A proline in a surface loop marks this site on the DUF3592 domain-containing protein from Pseudomonas. Side chains of the binder, a nanobody, gather around it, while the CDR3 backbone pairs with a nearby target strand. All structures and changes in binding described here are computed predictions, not measurements.

Target sequence: MKIGTFIKVGAWTAALFFGVKEILTLQSWTETSATVTTISYSRHSDSKRLGGGYYTVFIDVAYEVNGTRYTDRSSTDISLASLQTYLKLYKPGTRMKLKYDPKEPWESEVITPGWRG

Starting nanobody: EVQLVESGGGVVQPGRSLRLSCAASGFSISDDDMHWVRQAPGKGLEWIGNIEPDGDTLYNPSLKSLVTISRDDSTNTLYLQMNSLRAEDTAIYYCARYGFDETEDEGIYYIESWGKGTLVTVSS

The predicted pose of the binder on its target:
């Protein structure tokens, strides 16, 4: 068996294994409700993007898993015109949809429809 | 010193109504964006709604038909009227003063202060 053939077979097998594991991991994440604790924004006046500027909006969210509190910070870029709508939709106390890894509950993602556009 | 004191909680039967009060001191509730939030056992905070300085209200869509927020500026008191209470409405209810700090390019909206809460238990 040539060394080059062994390396290629090993690399293909490893890549397939990691790909399947990643898919199974995403499917095993648990959906829950998280609460916005803060919303903040920073204006970026760089004319290279969005015709003269944009906001990056941040939310901090909190959720519980088996009595333990976890937090996450999520962000999205929005047009300058969307700021007031976002501040009303995602104010502190707003419930968000979130998925977390039940094996590592601090790993999470906000999945609320419309949050990212 | 800013203080918010909730009252009016207790044990109520399902289907009944209840009005909660929040007595504010150290600031005028007509100057700030005032909110009601709640926390059910084992769950995170849930926003109920707010009343803005101009008197406009906004409610959590899932609760909109069940709640009404009002205030009495002469007594500096915020109210939450709740109707058709269900077991899932069992929670600690808080009034909250929200803060908004901004500069030219940045801003942050947060809960600046809140009270110790009042417990509502919906049980037969």
């Amino acid at each position: 068996m040539k060394i080059g053939t062994f390396i290629k077979v090993g690399a293909w097998t490893a890549a397939l294994f990691f790909g399947v594991k990643e898919i199974l991991t995403l499917q095993s994440w648990t959906e829950t409700s998280a609460t916005v604790t803060t919303i903040s924004y920073s204006r970026h006046s760089d004319s290279k993007r969005l015709g003269g500027g944009y906001y990056t909006v941040f939310i901090d969210v909190a959720y519980e898993v088996n009595g333990t509190r976890y937090t996450d910070r999520s962000s999205t870029d929005i047009s300058l015109a969307s700021l007031q709508t976002y501040l009303k939709l995602y104010k502190p106390g707003t419930r968000m949809k979130l998925k977390y890894d039940p094996k590592e509950p601090w790993e999470s993602e906000v999945i609320t429809p419309g949050w990212r556009g | 010193e800013v203080q918010l004191v909730e009252s009016g909680g207790g044990v109520v039967q399902p289907g009944r109504s209840l009005r909660l009060s929040c007595a504010a001191s150290g600031f005028s509730i007509s100057d700030d964006d005032m909110h009601w939030v709640r926390q059910a056992p084992g769950k995170g905070l849930e926003w109920i709604g707010n009343i803005e300085p101009d008197g406009d209200t906004l409610y959590n869509p899932s609760l909109k038909s069940l709640v009404t927020i009002s205030r009495d500026d002469s007594t500096n008191t915020l109210y939450l009227q709740m109707n058709s209470l269900r077991a899932e409405d069992t929670a600690i209810y808080y009034c909250a003063r929200y803060g908004f700090d901004e500069t030219e390019d940045e801003g942050i909206y947060y809960i600046e202060s809140w009270g110790k809460g009042t417990l509502v238990t919906v049980s037969s």

Numbering runs sequentially along each chain, not by an antibody scheme. The proline is target P92, contacted by binder Y98, Y109 and I111. Binder D105, G107 and Y109 form backbone hydrogen bonds with target R43, Y41 and I39, respectively. Each step mutates the current lead, the best design up to that point.

## Step 1: G107I

With G107I in CDR3, predicted affinity decreases sharply. The glycine pairs with the backbone of target Y41, whereas the isoleucine variant cannot be placed reliably. A branched side chain may crowd the paired strands.

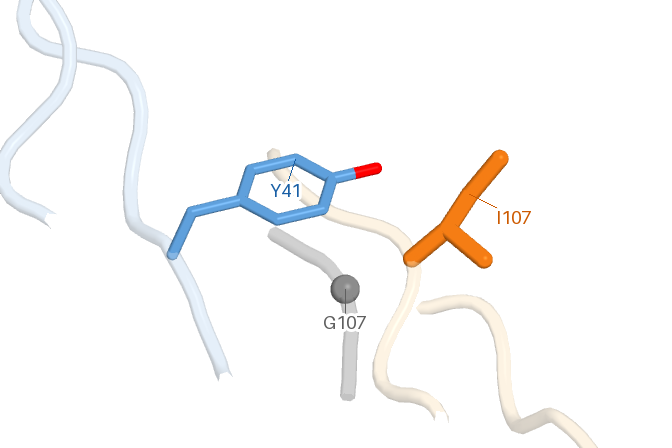
G107I overlaid on the earlier design's pose near target Y41, with the old side chain gray, the new one orange and target residues blue. These views use one predicted model apiece and draw its polar contacts as dashes; the text goes by what most predictions agree on, which may be fewer bonds.

## Step 2: Y98V

Y98V, also in CDR3, brings a large decrease in predicted affinity. The tyrosine rests against target P92 and hydrogen bonds to its backbone. Valine, which yields no dependable pose, lacks the hydroxyl and is probably too short to reach.

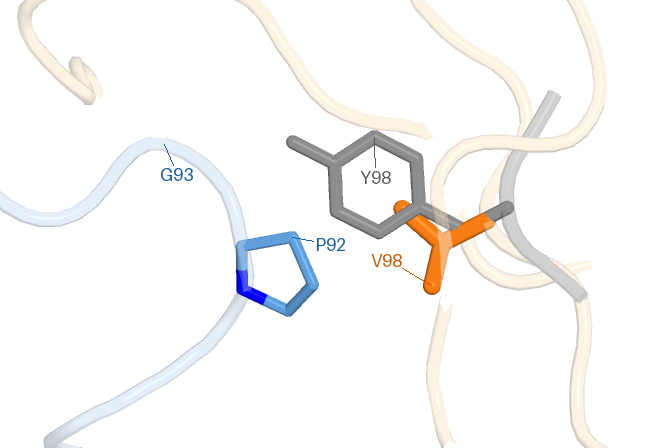
Y98V beside target P92 and G93.

## Step 3: N50W

Predicted affinity decreases with N50W in CDR2. The asparagine only grazes target K91, and the mutant's position on the target is uncertain. There may be too little room for an indole ring.

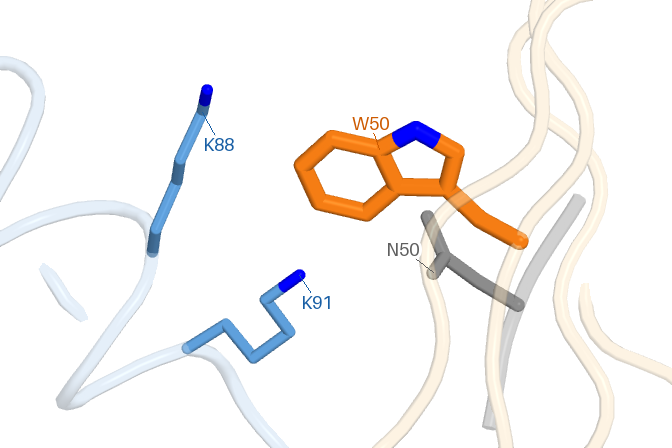
N50W with target K88 and K91.

## Step 4: G107W

G107W decreases predicted affinity greatly. The backbone pairing with target Y41 gives way to an unresolved binding mode. As with isoleucine, the added bulk may keep the strands apart.

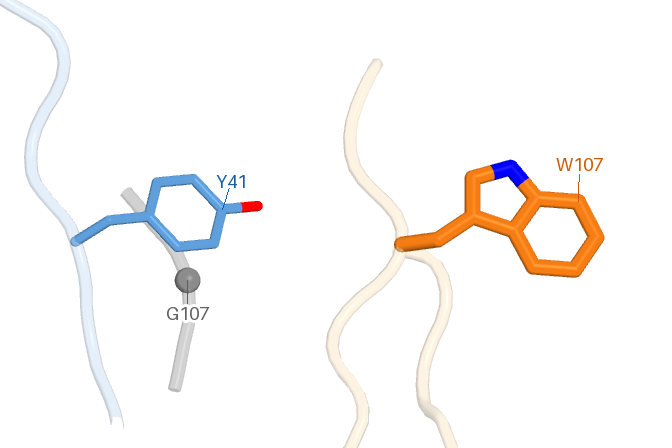
G107W laid onto the earlier design's pose, next to target Y41.

## Step 5: H35Y

For H35Y in CDR1, predicted affinity decreases steeply. The histidine makes only glancing contact with target K91, and no convincing complex emerges with tyrosine. Losing so light a contact does not explain so large an effect.

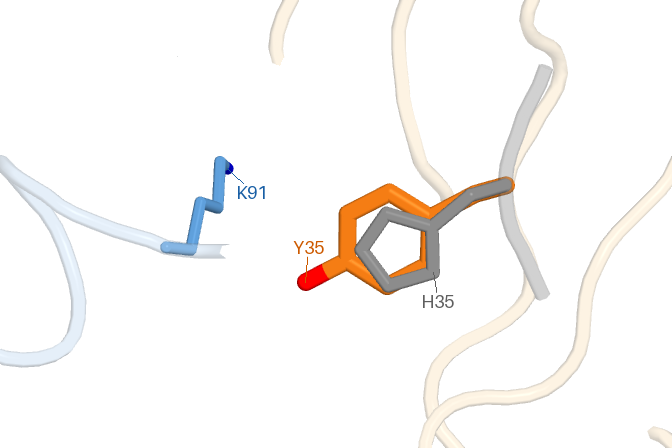
H35Y near target K91.

## Step 6: I108L

The CDR3 mutation I108L decreases predicted affinity. Isoleucine lies against target S40, while the leucine variant has no well-defined placement. The two are the same size, so isoleucine's beta branching, which favors extended strands, may be what matters.

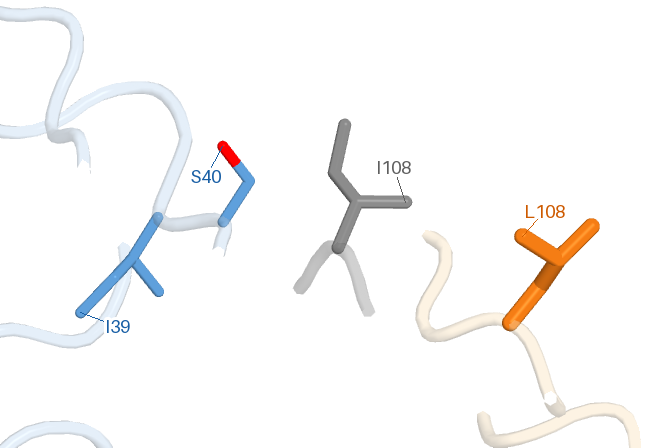
I108L superimposed on the earlier design's pose, with target I39 and S40.

## Step 7: Y109D

Y109D in CDR3 produces a marked decrease in predicted affinity. The tyrosine bonds to the backbone of target I39 and packs against I39, K91 and P92. Aspartate gives no trustworthy pose, plausibly because a short, charged group covers this largely nonpolar patch poorly.

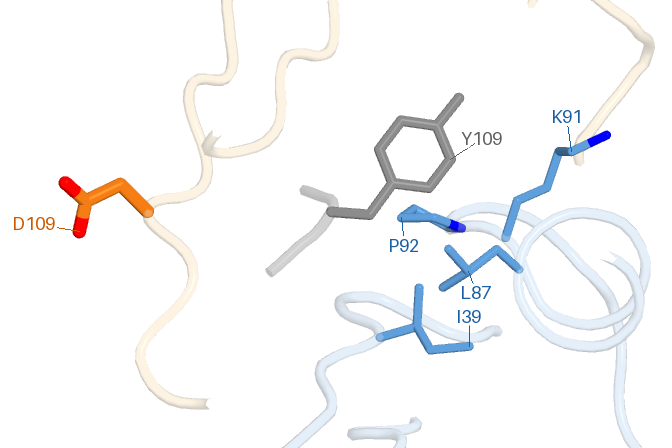
Y109D overlaid on the earlier design's pose, among target I39, L87, K91 and P92.

## Step 8: H35F

With H35F, predicted affinity increases, and this variant becomes the current lead. A faint contact with target K91 is exchanged for one with P92, and binder Y98 gains packing against K91. Phenylalanine may help by settling its neighbors. Tyrosine differs only by a hydroxyl, which suggests little tolerance for extra length or polarity here.

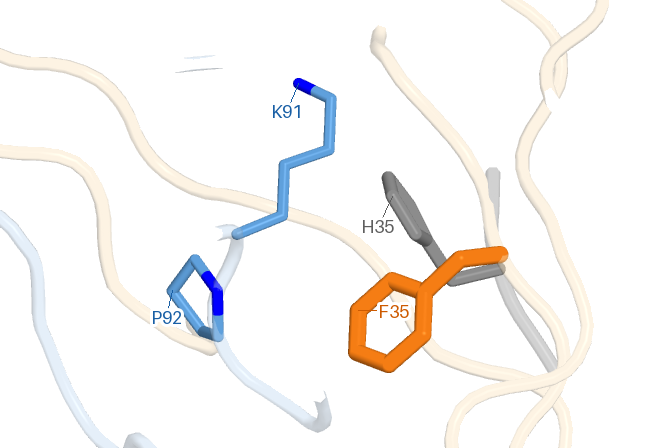
H35F beside target K91 and P92.

## Step 9: Y109L

Y109L increases predicted affinity, making H35F+Y109L the current lead. In the H35F background, the tyrosine packs against target I39, L87 and P92. Leucine trades L87 for K91 and keeps the backbone bond to I39, perhaps fitting the patch more snugly. Elsewhere, binder L45 gains packing against target T35 but loses its hydrogen bond to it.

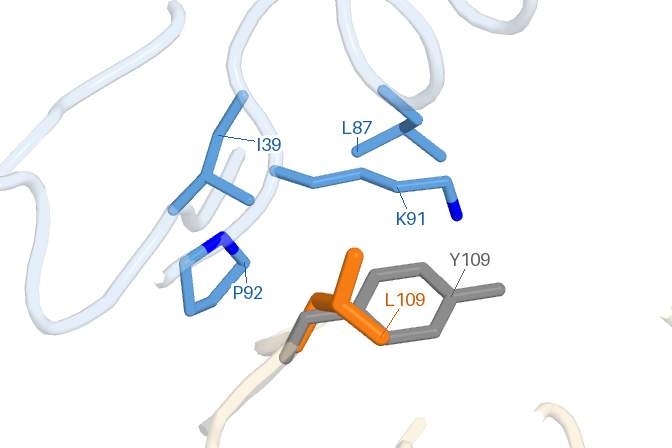
Y109L among target I39, L87, K91 and P92.

## Step 10: G107Q

Predicted affinity decreases strongly with G107Q. Glycine's pairing with target Y41 is no longer part of any reliable model. Since a flexible polar residue fares like the hydrophobic ones, the likely constraint is space or backbone geometry.

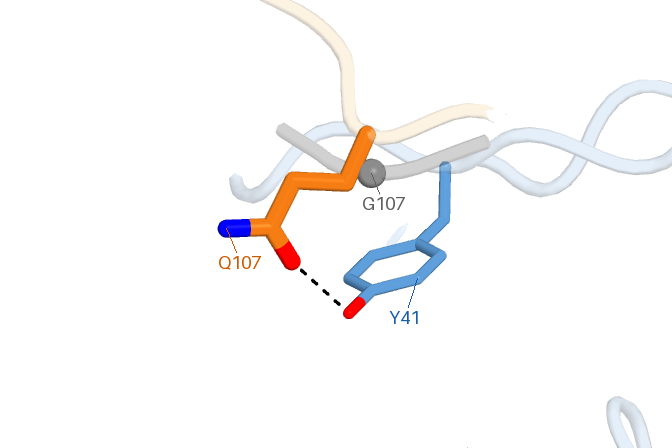
G107Q next to target Y41.

## Step 11: D105G

D105G in CDR3 leaves predicted affinity essentially unchanged and is not carried forward. The backbone bond to target R43 survives without a side chain. Binder W47 loses its contact with target T94, at no evident cost.

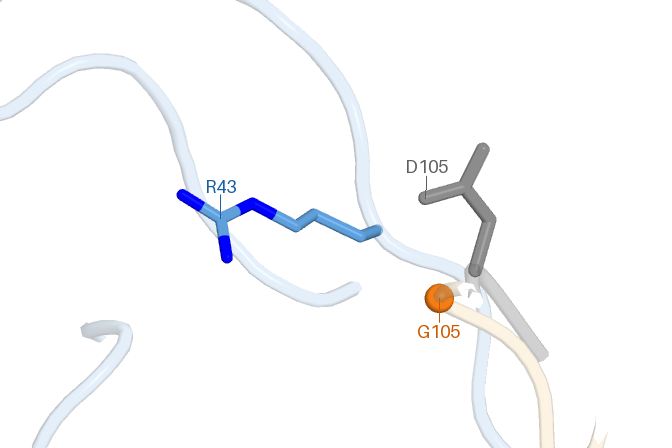
D105G near target R43.

## Step 12: Y98G

Y98G causes a severe decrease in predicted affinity. In the current lead, the tyrosine leans on target K91 and P92 and bonds to the P92 backbone. The glycine variant finds no clear docking position, consistent with a need for the reach that valine also lacks.

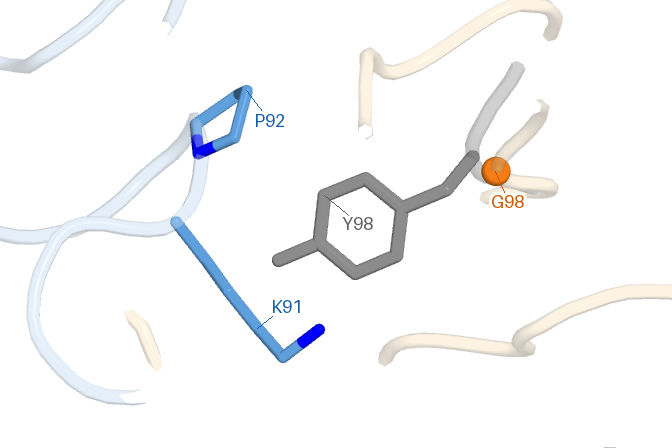
Y98G laid onto the earlier design's pose, with target K91 and P92.

## Step 13: D105N

Predicted affinity holds about steady with D105N, and the current lead stays. Asparagine keeps the backbone bond to target R43. Together with the glycine result, this suggests that aspartate's charge adds little, despite the nearby arginine.

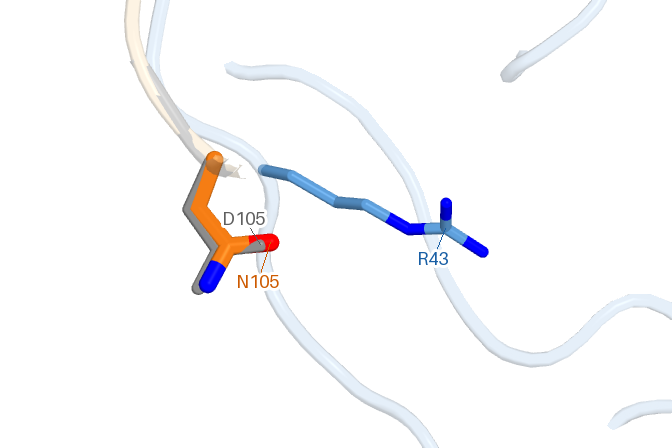
D105N beside target R43.

## Step 14: L109V

With L109V, predicted affinity decreases. Valine retains the backbone bond to target I39 and the packing against I39 and P92, but no longer reaches K91. Binder L45 regains its hydrogen bond to target T35, which apparently does not make up for the shorter side chain.

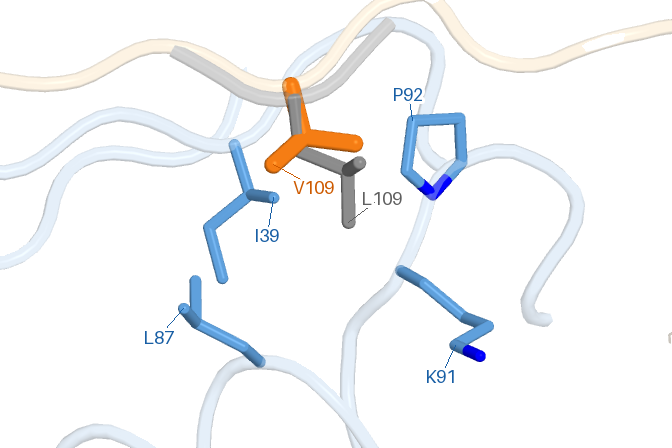
L109V with target I39, L87, K91 and P92.

## Step 15: L109W

L109W decreases predicted affinity by a wide margin. Leucine fits against target I39, K91 and P92, whereas the tryptophan variant cannot be positioned with confidence. Its double ring probably exceeds the available space.

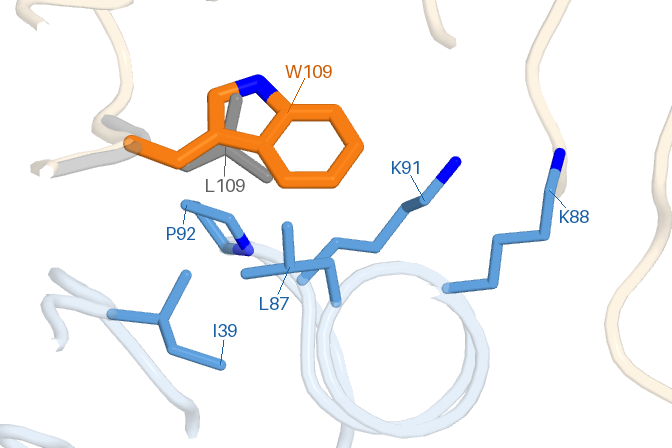
L109W among target I39, L87, K88, K91 and P92.

## Step 16: L58D

Predicted affinity increases with L58D in CDR2, and the mutation joins the current lead. Leucine packs against target K88, while aspartate only brushes it, and binder D33 loses a salt bridge to target K91. These contacts do not explain the gain, though a negative charge may suit the nearby lysines.

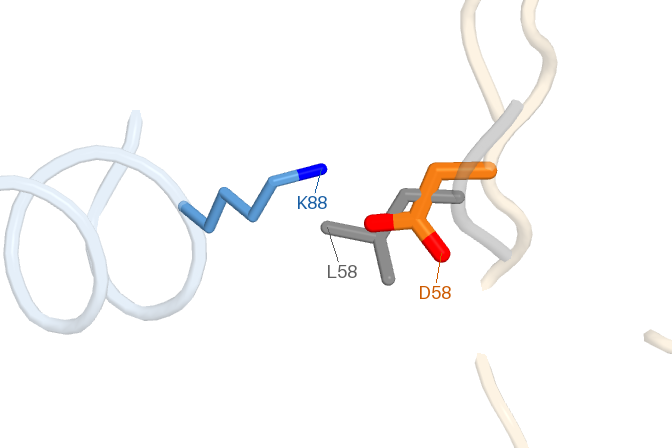
L58D next to target K88.

## Step 17: G107I

Repeated on the current lead, G107I again decreases predicted affinity sharply. Glycine still pairs with target Y41, and isoleucine still gives no credible pose. The mutations elsewhere do not seem to relax this constraint.

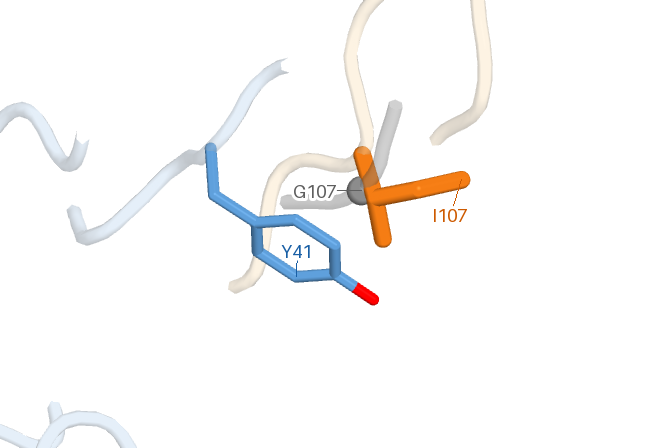
G107I beside target Y41.

## The best design

The best design overall is H35F+L58D+Y109L. Its predicted affinity increases greatly over the start, and its interface is modelled with moderate confidence.

Final nanobody: EVQLVESGGGVVQPGRSLRLSCAASGFSISDDDMFWVRQAPGKGLEWIGNIEPDGDTDYNPSLKSLVTISRDDSTNTLYLQMNSLRAEDTAIYYCARYGFDETEDEGILYIESWGKGTLVTVSS

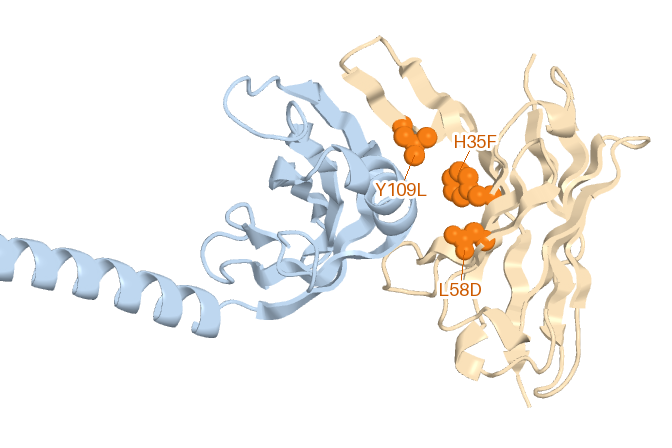
The whole final complex, with the target pale blue, the binder pale orange and the side chains of H35F+L58D+Y109L as orange spheres.

## What the target wants

The predictions favor a CDR3 that pairs with target I39, Y41 and R43 through the backbone of binder positions 109, 107 and 105. Position 107 does best as glycine and 108 prefers isoleucine to leucine, while 105 accepts aspartate, asparagine or glycine.

Around target K91 and P92, the favored binder residues are tyrosine at 98, for packing and a hydrogen bond, and a medium-sized hydrophobe, leucine, at 109. At the margins, phenylalanine is preferred at 35 and aspartate at 58. Binder framework residues 44 to 47 and CDR3 residues F100, E102, E106 and I111 also contact the target, but their preferences are untested.

The models argue against bulk at binder position 107, a short side chain at 98, tyrosine at 35, tryptophan at 50, and an acidic, undersized or oversized residue at 109.